User: The target is PhoB, the bacterial phosphate regulon transcriptional regulatory protein, possibly just one domain of it. The binder is a nanobody.

Target sequence: MVYRGGKEILLNRHEFEILVYLASHPGWVRSKEQIYEAVWTEEVMDYENAVMWCISQLRKKLRNNPKRMPYIETVWGMGYKFNSGI

Starting nanobody: QLQLVESGGGLVQPGGSLRLSCAASGFSITEAGMAWVRQPHGKGLEYIATIIIVIDVTYYSDSVKGRFTISRDNAKNTLYLQMNSLKPEDTAMYYCARLVNGRTLAFDYKGQGTQVTVSS

Predicted structure:
Amino acid sequence: MVYRGGKEILLNRHEFEILVYLASHPGWVRSKEQIYEAVWTEEVMDYENAVMWCISQLRKKLRNNPKRMPYIETVWGMGYKFNSGI
Amino acid sequence: QLQLVESGGGLVQPGGSLRLSCAASGFSITEAGMAWVRQPHGKGLEYIATIIIVIDVTYYSDSVKGRFTISRDNAKNTLYLQMNSLKPEDTAMYYCARLVNGRTLAFDYKGQGTQVTVSS
């Protein structure tokens, strides 16, 4: 069960593991392939869409403060990174 | 050099409580994902609690949710695990671990562990 600020948030296994992967090294850009290889143990036919869907869900579920930069940032042409806000 | 030192284990009766500590040195616990893992005798590792301090996100496995609480003291660079309502099934060696880039829920460092034994 995942909590943020003491409140439960409902992440599936892939969403949680992506969050940990990105947040453990803030600012490091990770490609969709890197995320897939770090998180999925099985082969997936369209891993890019699977990763993109999980990122979309994480963005919704991590509900940012409107006055704060999103925690997960797209680096166009390269992938995603975690923005610690510092 | 990086070091994690667990303490606070011991023998406790079912229903009892223990508080584990993990003192980190050589890195800041705020710069990494941190976890408590346990290994019952003769079994594999189980990730039971994870914290990402910078965003205040915590995770608990179904086996411990509602009974265990992960916390930290950033000034002391120390991670804690409060264990309540202990059961014989919680008997294990408990480690704290620093999570790594490479595989989610993989770690590069863990301490030597602290034994928790729950028996009547």
């Amino acid at each position: 069960m995942v909590y943020r600020g003491g409140k439960e948030i409902l992440l599936n296994r892939h969403e949680f593991e992506i969050l940990v992967y990105l947040a453990s090294h803030p600012g490091w850009v990770r490609s969709k392939e890197q995320i897939y290889e770090a998180v999925w143990t099985e082969e997936v036919m369209d891993y890019e869409n699977a990763v993109m869907w999980c990122i979309s869900q994480l963005r919704k579920k991590l509900r940012n403060n409107p006055k704060r930069m999103p925690y997960i940032e797209t680096v166009w042409g390269m992938g995603y990174k975690f923005n610690s806000g510092i | 050099q990086l070091q994690l030192v667990e303490s606070g284990g011991g023998l406790v009766q079912p229903g009892g409580s223990l508080r584990l500590s993990c003192a980190a040195s050589g890195f800041s616990i705020t710069e990494a994902g941190m976890a408590w893992v346990r290994q019952p005798h003769g079994k594999g590792l189980e990730y039971i609690a994870t914290i990402i301090i910078v965003i205040d996100v915590t995770y608990y496995s179904d086996s411990v949710k509602g009974r265990f609480t992960i916390s930290r003291d950033n000034a002391k660079n120390t991670l804690y695990l409060q264990m309540n309502s202990l059961k014989p099934e919680d008997t294990a060696m408990y480690y704290c671990a620093r999570l790594v880039n490479g595989r989610t829920l993989a770690f590069d460092y863990k301490g030597q562990g602290t034994q928790v034994t729950v028996s009547s």

Where is the site?

Expert: With each chain numbered sequentially rather than by an antibody scheme, the site spans the target's opening strand, M1 to R4, a helix carrying F16 to S24, and nearby residues including A38, Y71 and F82. All structures and changes in binding here are computed predictions, not measurements. Each trial is compared with the reference, the best design up to that point.

User: What does the binder substitution I52A do?

Expert: Predicted affinity decreases. I52, in CDR2, rests against L19, V20 and A23 of the target helix. Alanine probably leaves this hydrophobic patch poorly covered, although the variant has no reliable pose to confirm it.

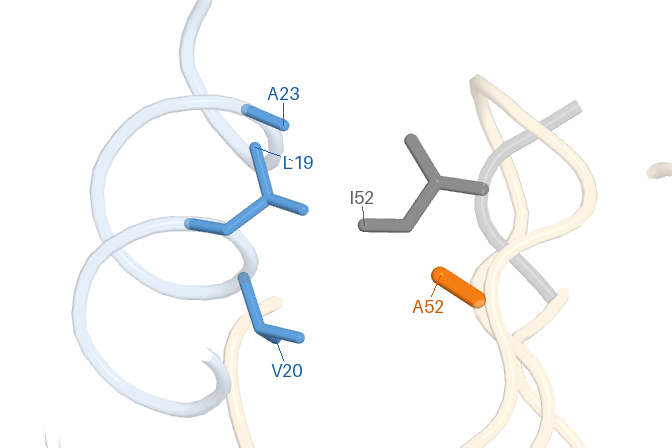
I52A beside target L19, V20 and A23, with the old side chain gray, the new one orange and target residues blue. Only one of the repeated predictions is pictured each time, with dashes for its possible hydrogen bonds; some don't hold up in repeat predictions, and the text doesn't count them.

User: And I55T, in the same loop?

Expert: It lowers predicted affinity. Binder I55 lies among target L19, Y71 and F82. Threonine keeps the branched shape but brings a hydroxyl, which may be costly in such nonpolar surroundings. Its own contacts are uncertain.

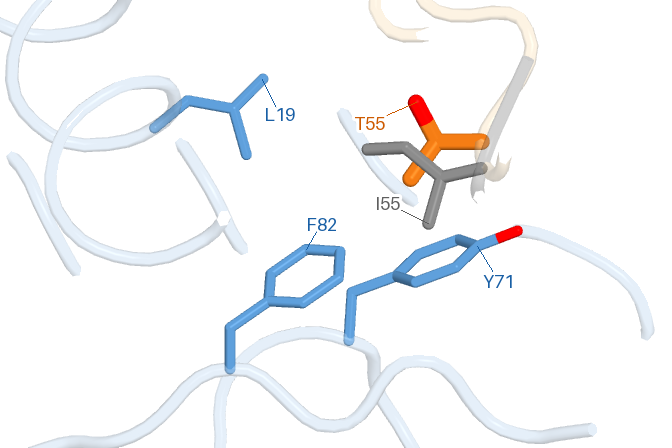
I55T with target L19, Y71 and F82.

User: What about R103I, in CDR3?

Expert: Predicted affinity falls. Binder R103 only grazes target A38, and the isoleucine variant cannot be placed with confidence, so the contacts do not explain the loss.

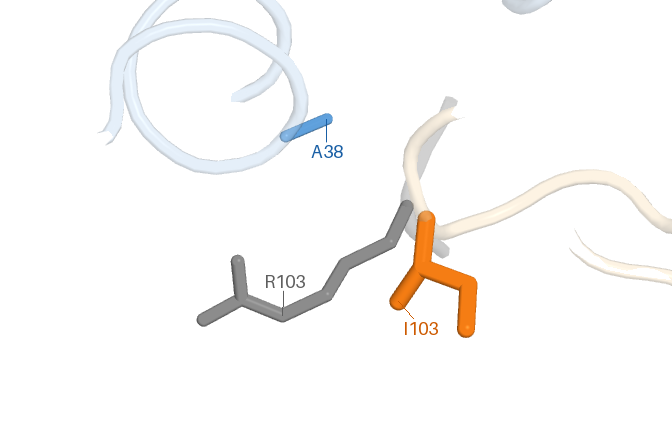
R103I next to target A38.

User: How does I55M fare?

Expert: The result is a decrease in predicted affinity. Methionine is hydrophobic, but longer and more flexible than isoleucine, and may fit less neatly against target L19, Y71 and F82. No dependable pose is available to check this.

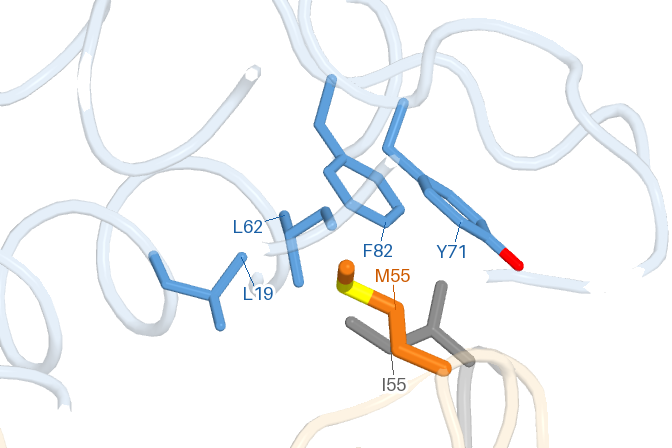
I55M among target L19, L62, Y71 and F82.

User: What happens with N101L?

Expert: Predicted affinity decreases, leaving the starting design as the reference. N101, in CDR3, touches target Y21, H25 and R30, all of which carry polar groups. Leucine may suit them less well than an amide does, though its placement is unresolved.

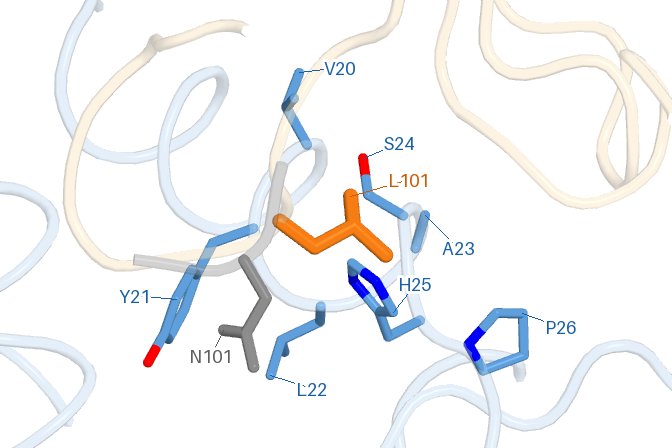
N101L laid onto the earlier design's pose, with target V20 through P26.

User: And G102Y, one position along?

Expert: Predicted affinity increases, and G102Y is carried into the reference. The glycine scarcely reaches target Y21 and A38, whereas tyrosine lies against F16, E17 and V20 on the target helix. Other contacts appear too: binder Y59 meets target M1, binder N101 hydrogen-bonds to the backbone of target A38, and binder R103 meets target E17. The ring plausibly covers open surface while helping the loop settle differently.

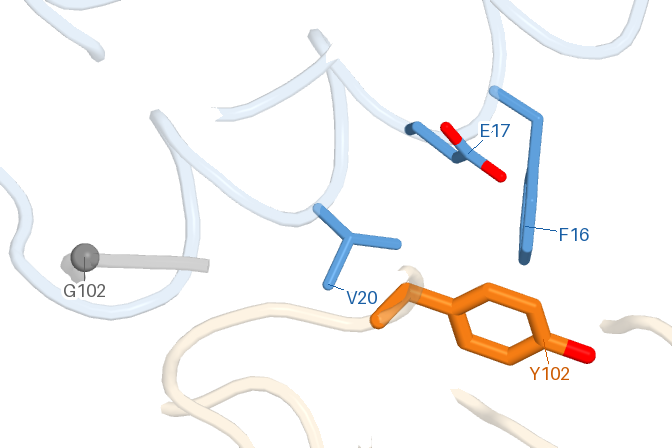
G102Y with target F16, E17 and V20, the old binder laid onto the new pose.

User: What does D56Y do on that background?

Expert: Predicted affinity drops sharply. Binder D56, in CDR2, hydrogen-bonds to the backbone of target G5 through both its backbone and its side chain. A bulky ring probably cannot reproduce that short polar link, and the variant lacks a trustworthy pose.

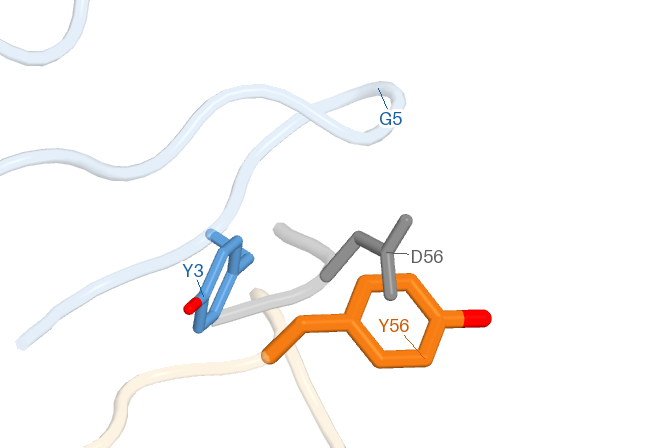
D56Y near target Y3 and G5.

User: How about I52V?

Expert: This substitution reduces predicted affinity. Valine is only one carbon smaller than isoleucine, but that carbon may be needed to span target L19, V20 and A23. Where the valine sits remains unclear.

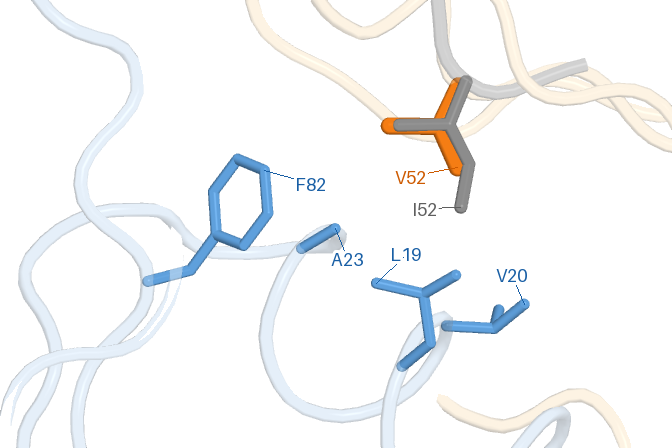
I52V with target L19, V20, A23 and F82.

User: What comes of V100W?

Expert: Predicted affinity goes down. In CDR3, V100 touches target H25 and hydrogen-bonds through its backbone to target S24. Tryptophan keeps H25 and reaches target W28 and R30, but the hydrogen bond disappears. Binder T50 also loses target F16, and binder I52 loses target V20. The added reach seems to come at the expense of the fit against the helix.

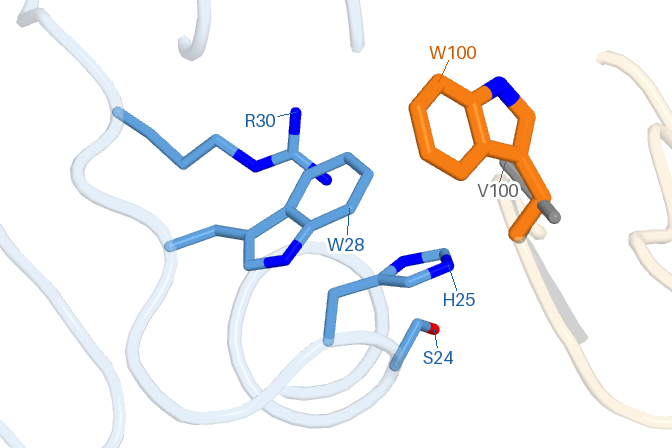
V100W alongside target S24, H25, W28 and R30.

User: And D56T?

Expert: There is a large decrease in predicted affinity. Threonine is small and can hydrogen-bond, yet the variant has no reliable placement. Together with D56Y, this suggests that aspartate's particular geometry or charge matters beside target G5.

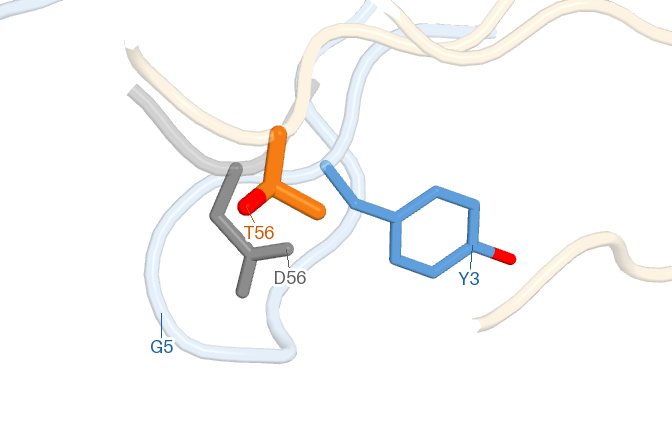
D56T beside target Y3 and G5.

User: What is the outcome of I52M?

Expert: Predicted affinity decreases greatly. Binder I52 covers target L19, V20 and A23, and an unbranched, flexible chain may hold that patch poorly in this reference. With the variant's pose uncertain, the contacts cannot account for the size of the loss.

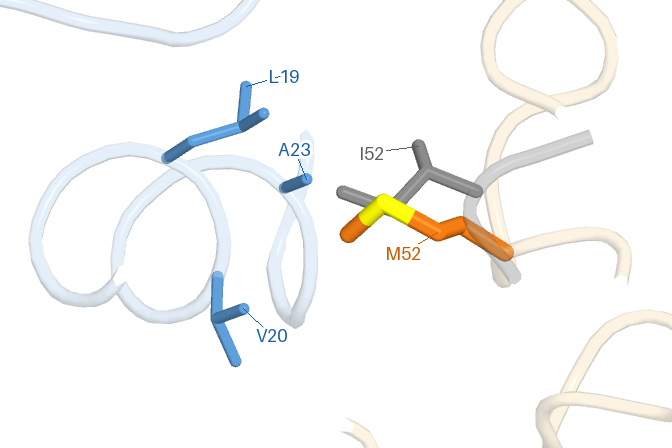
I52M with target L19, V20 and A23.

User: What about R103K?

Expert: It cuts predicted affinity steeply. In the reference containing G102Y, binder R103 lies against target E17, V39 and T41 and hydrogen-bonds to the backbones of target E37, A38 and V39. Lysine keeps the positive charge but lacks the broad guanidinium group, which can address several carbonyls at once. That is a likely cause, though the lysine's contacts are unresolved.

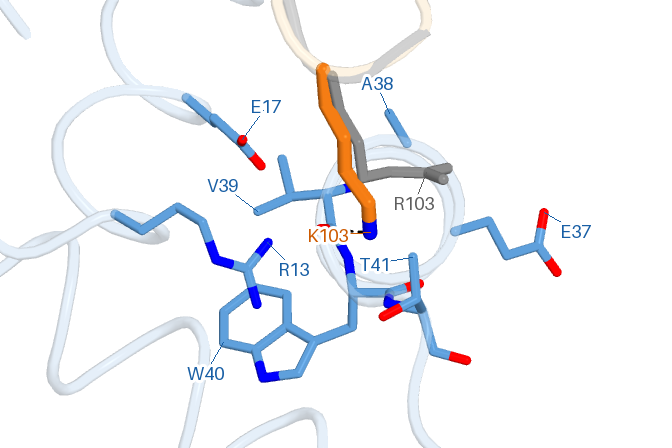
R103K with target R13, E17 and E37 through T41.

User: How does I55V compare?

Expert: Predicted affinity rises, making I55V/G102Y the reference. Valine keeps the backbone hydrogen bond to target R4 and the contacts with target Y71 and F82. It gives up target L19 and L62, while binder V57 now reaches L19. Given the threonine and methionine trials, a compact, branched, nonpolar residue seems to fit best, perhaps letting its neighbor move in.

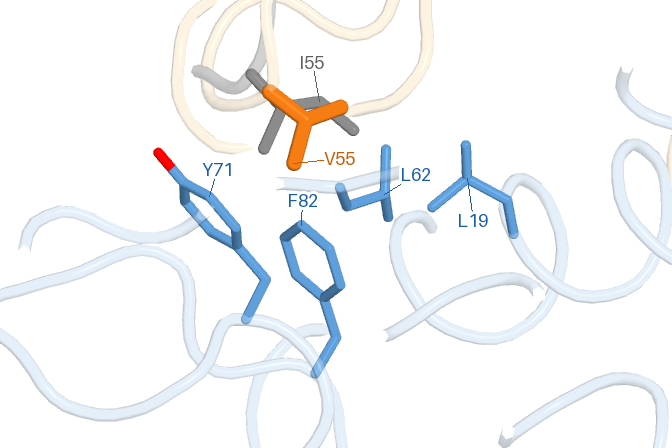
I55V amid target L19, L62, Y71 and F82.

User: What does Y102L do?

Expert: Predicted affinity declines, so tyrosine stays. Leucine still meets target F16 and V20, but no longer target E17, which binder R103 also loses. Hydrophobic contact alone apparently supplies only part of what the larger ring offers.

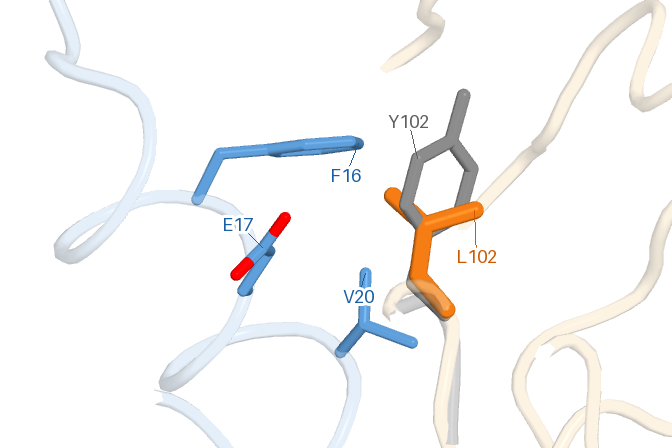
Y102L against target F16, E17 and V20.

User: And V57Q?

Expert: A steep fall in predicted affinity follows. V57, in CDR2, contacts target R4 and L19 and lies between binder residues that pair with the target's backbone. A longer, polar side chain might disturb both the packing and the pairing, but the variant cannot be positioned reliably.

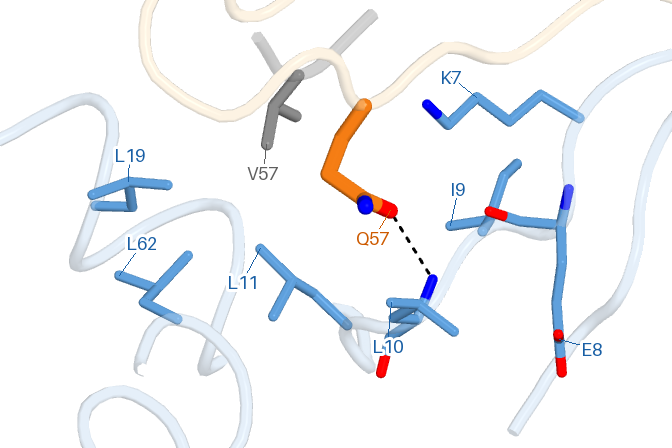
V57Q with target K7 through L11, L19 and L62.

User: What happens with R103M?

Expert: Predicted affinity is much lower. Methionine is long, but its side chain cannot donate arginine's hydrogen bonds to the backbones of target E37, A38 and V39. Although its pose is uncertain, the result agrees with R103K in pointing to the guanidinium group.

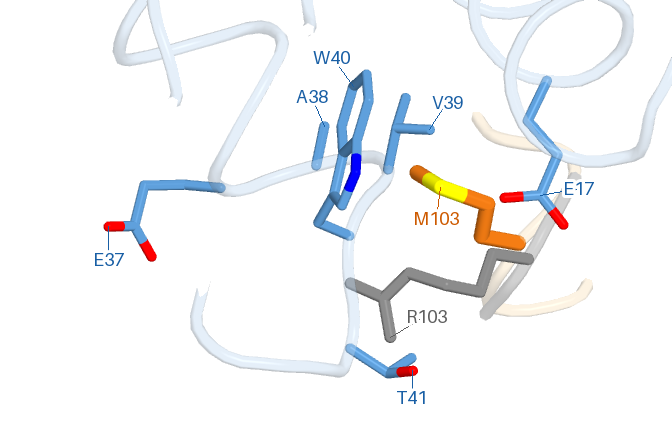
R103M near target E17 and E37 through T41.

User: How about G33V, in CDR1?

Expert: Predicted affinity increases strongly, and G33V joins the reference. Glycine makes only glancing contact with target A23, while valine sits against target V20, A23 and S24. It probably fills a gap over the helix, burying nonpolar surface with a side chain that has little flexibility to lose.

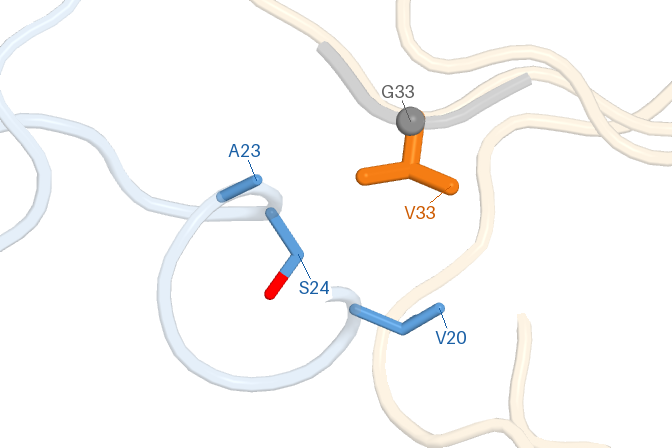
G33V beside target V20, A23 and S24.

User: What does I52M do in this reference?

Expert: Predicted affinity is about unchanged, and isoleucine is retained. Binder I52 now touches target L19 and V20. Methionine adds target F16, but binder V57 loses target L19, perhaps an even trade. The same substitution causes a large predicted loss before I55V and G33V are present, so its effect depends on context, though the trials do not separate which of the two matters.

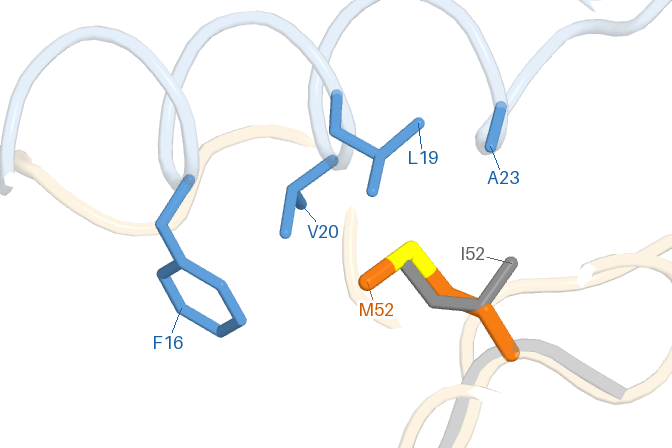
I52M with target F16, L19, V20 and A23.

User: And Y59L?

Expert: Predicted affinity holds roughly steady, and the reference keeps Y59. From the strand following the CDR2 loop, either side chain reaches target M1, V2 and F16, suggesting that the ring is dispensable. The backbone hydrogen bond between binder Y60 and target M1 is lost without an evident net cost.

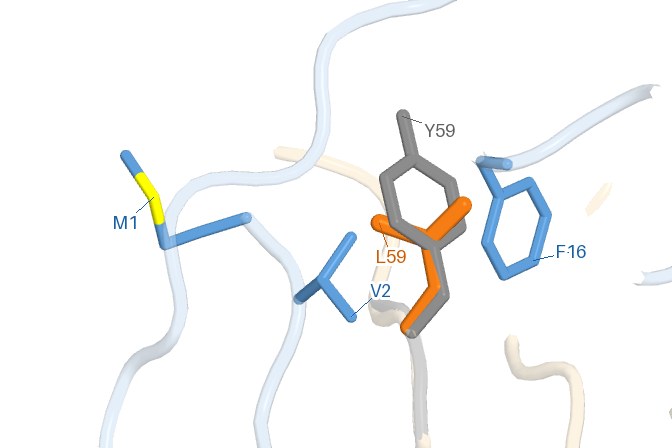
Y59L next to target M1, V2 and F16.

User: Which design is best overall?

Expert: G33V/I55V/G102Y, whose predicted affinity is far higher than that of the start.

Its sequence: QLQLVESGGGLVQPGGSLRLSCAASGFSITEAVMAWVRQPHGKGLEYIATIIIVVDVTYYSDSVKGRFTISRDNAKNTLYLQMNSLKPEDTAMYYCARLVNYRTLAFDYKGQGTQVTVSS

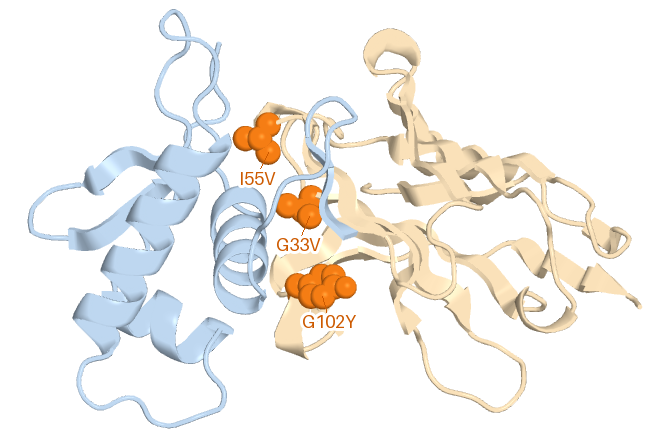
The whole final complex, target pale blue and binder pale orange, with the G33V/I55V/G102Y side chains as orange spheres.

User: What does this target want from a binder?

Expert: The predictions favor close hydrophobic coverage of the target helix from F16 to S24. On the binder, that means valine at 33, tyrosine at 102 and isoleucine at 52, where methionine is tolerated only in the final background.

Along the target's opening strand and the adjoining loop, they favor backbone pairing through binder D56, T58 and Y60, with aspartate's side chain adding a bond to target G5. Nonpolar binder residues flank this pairing: a compact valine at 55 facing target Y71 and F82, valine at 57, and tyrosine or leucine at 59. In CDR3, they favor arginine at 103 to engage the target backbone from E37 to V39, with V100 and N101 keeping their hydrogen bonds.

The predictions argue against shrinking binder position 52, placing polar side chains at 55 or 57, using methionine at 55 or leucine at 101 or 102, and replacing D56 or R103, even with lysine for the arginine. They also disfavor bulk such as tryptophan at 100, which reaches new surface while giving up existing contacts.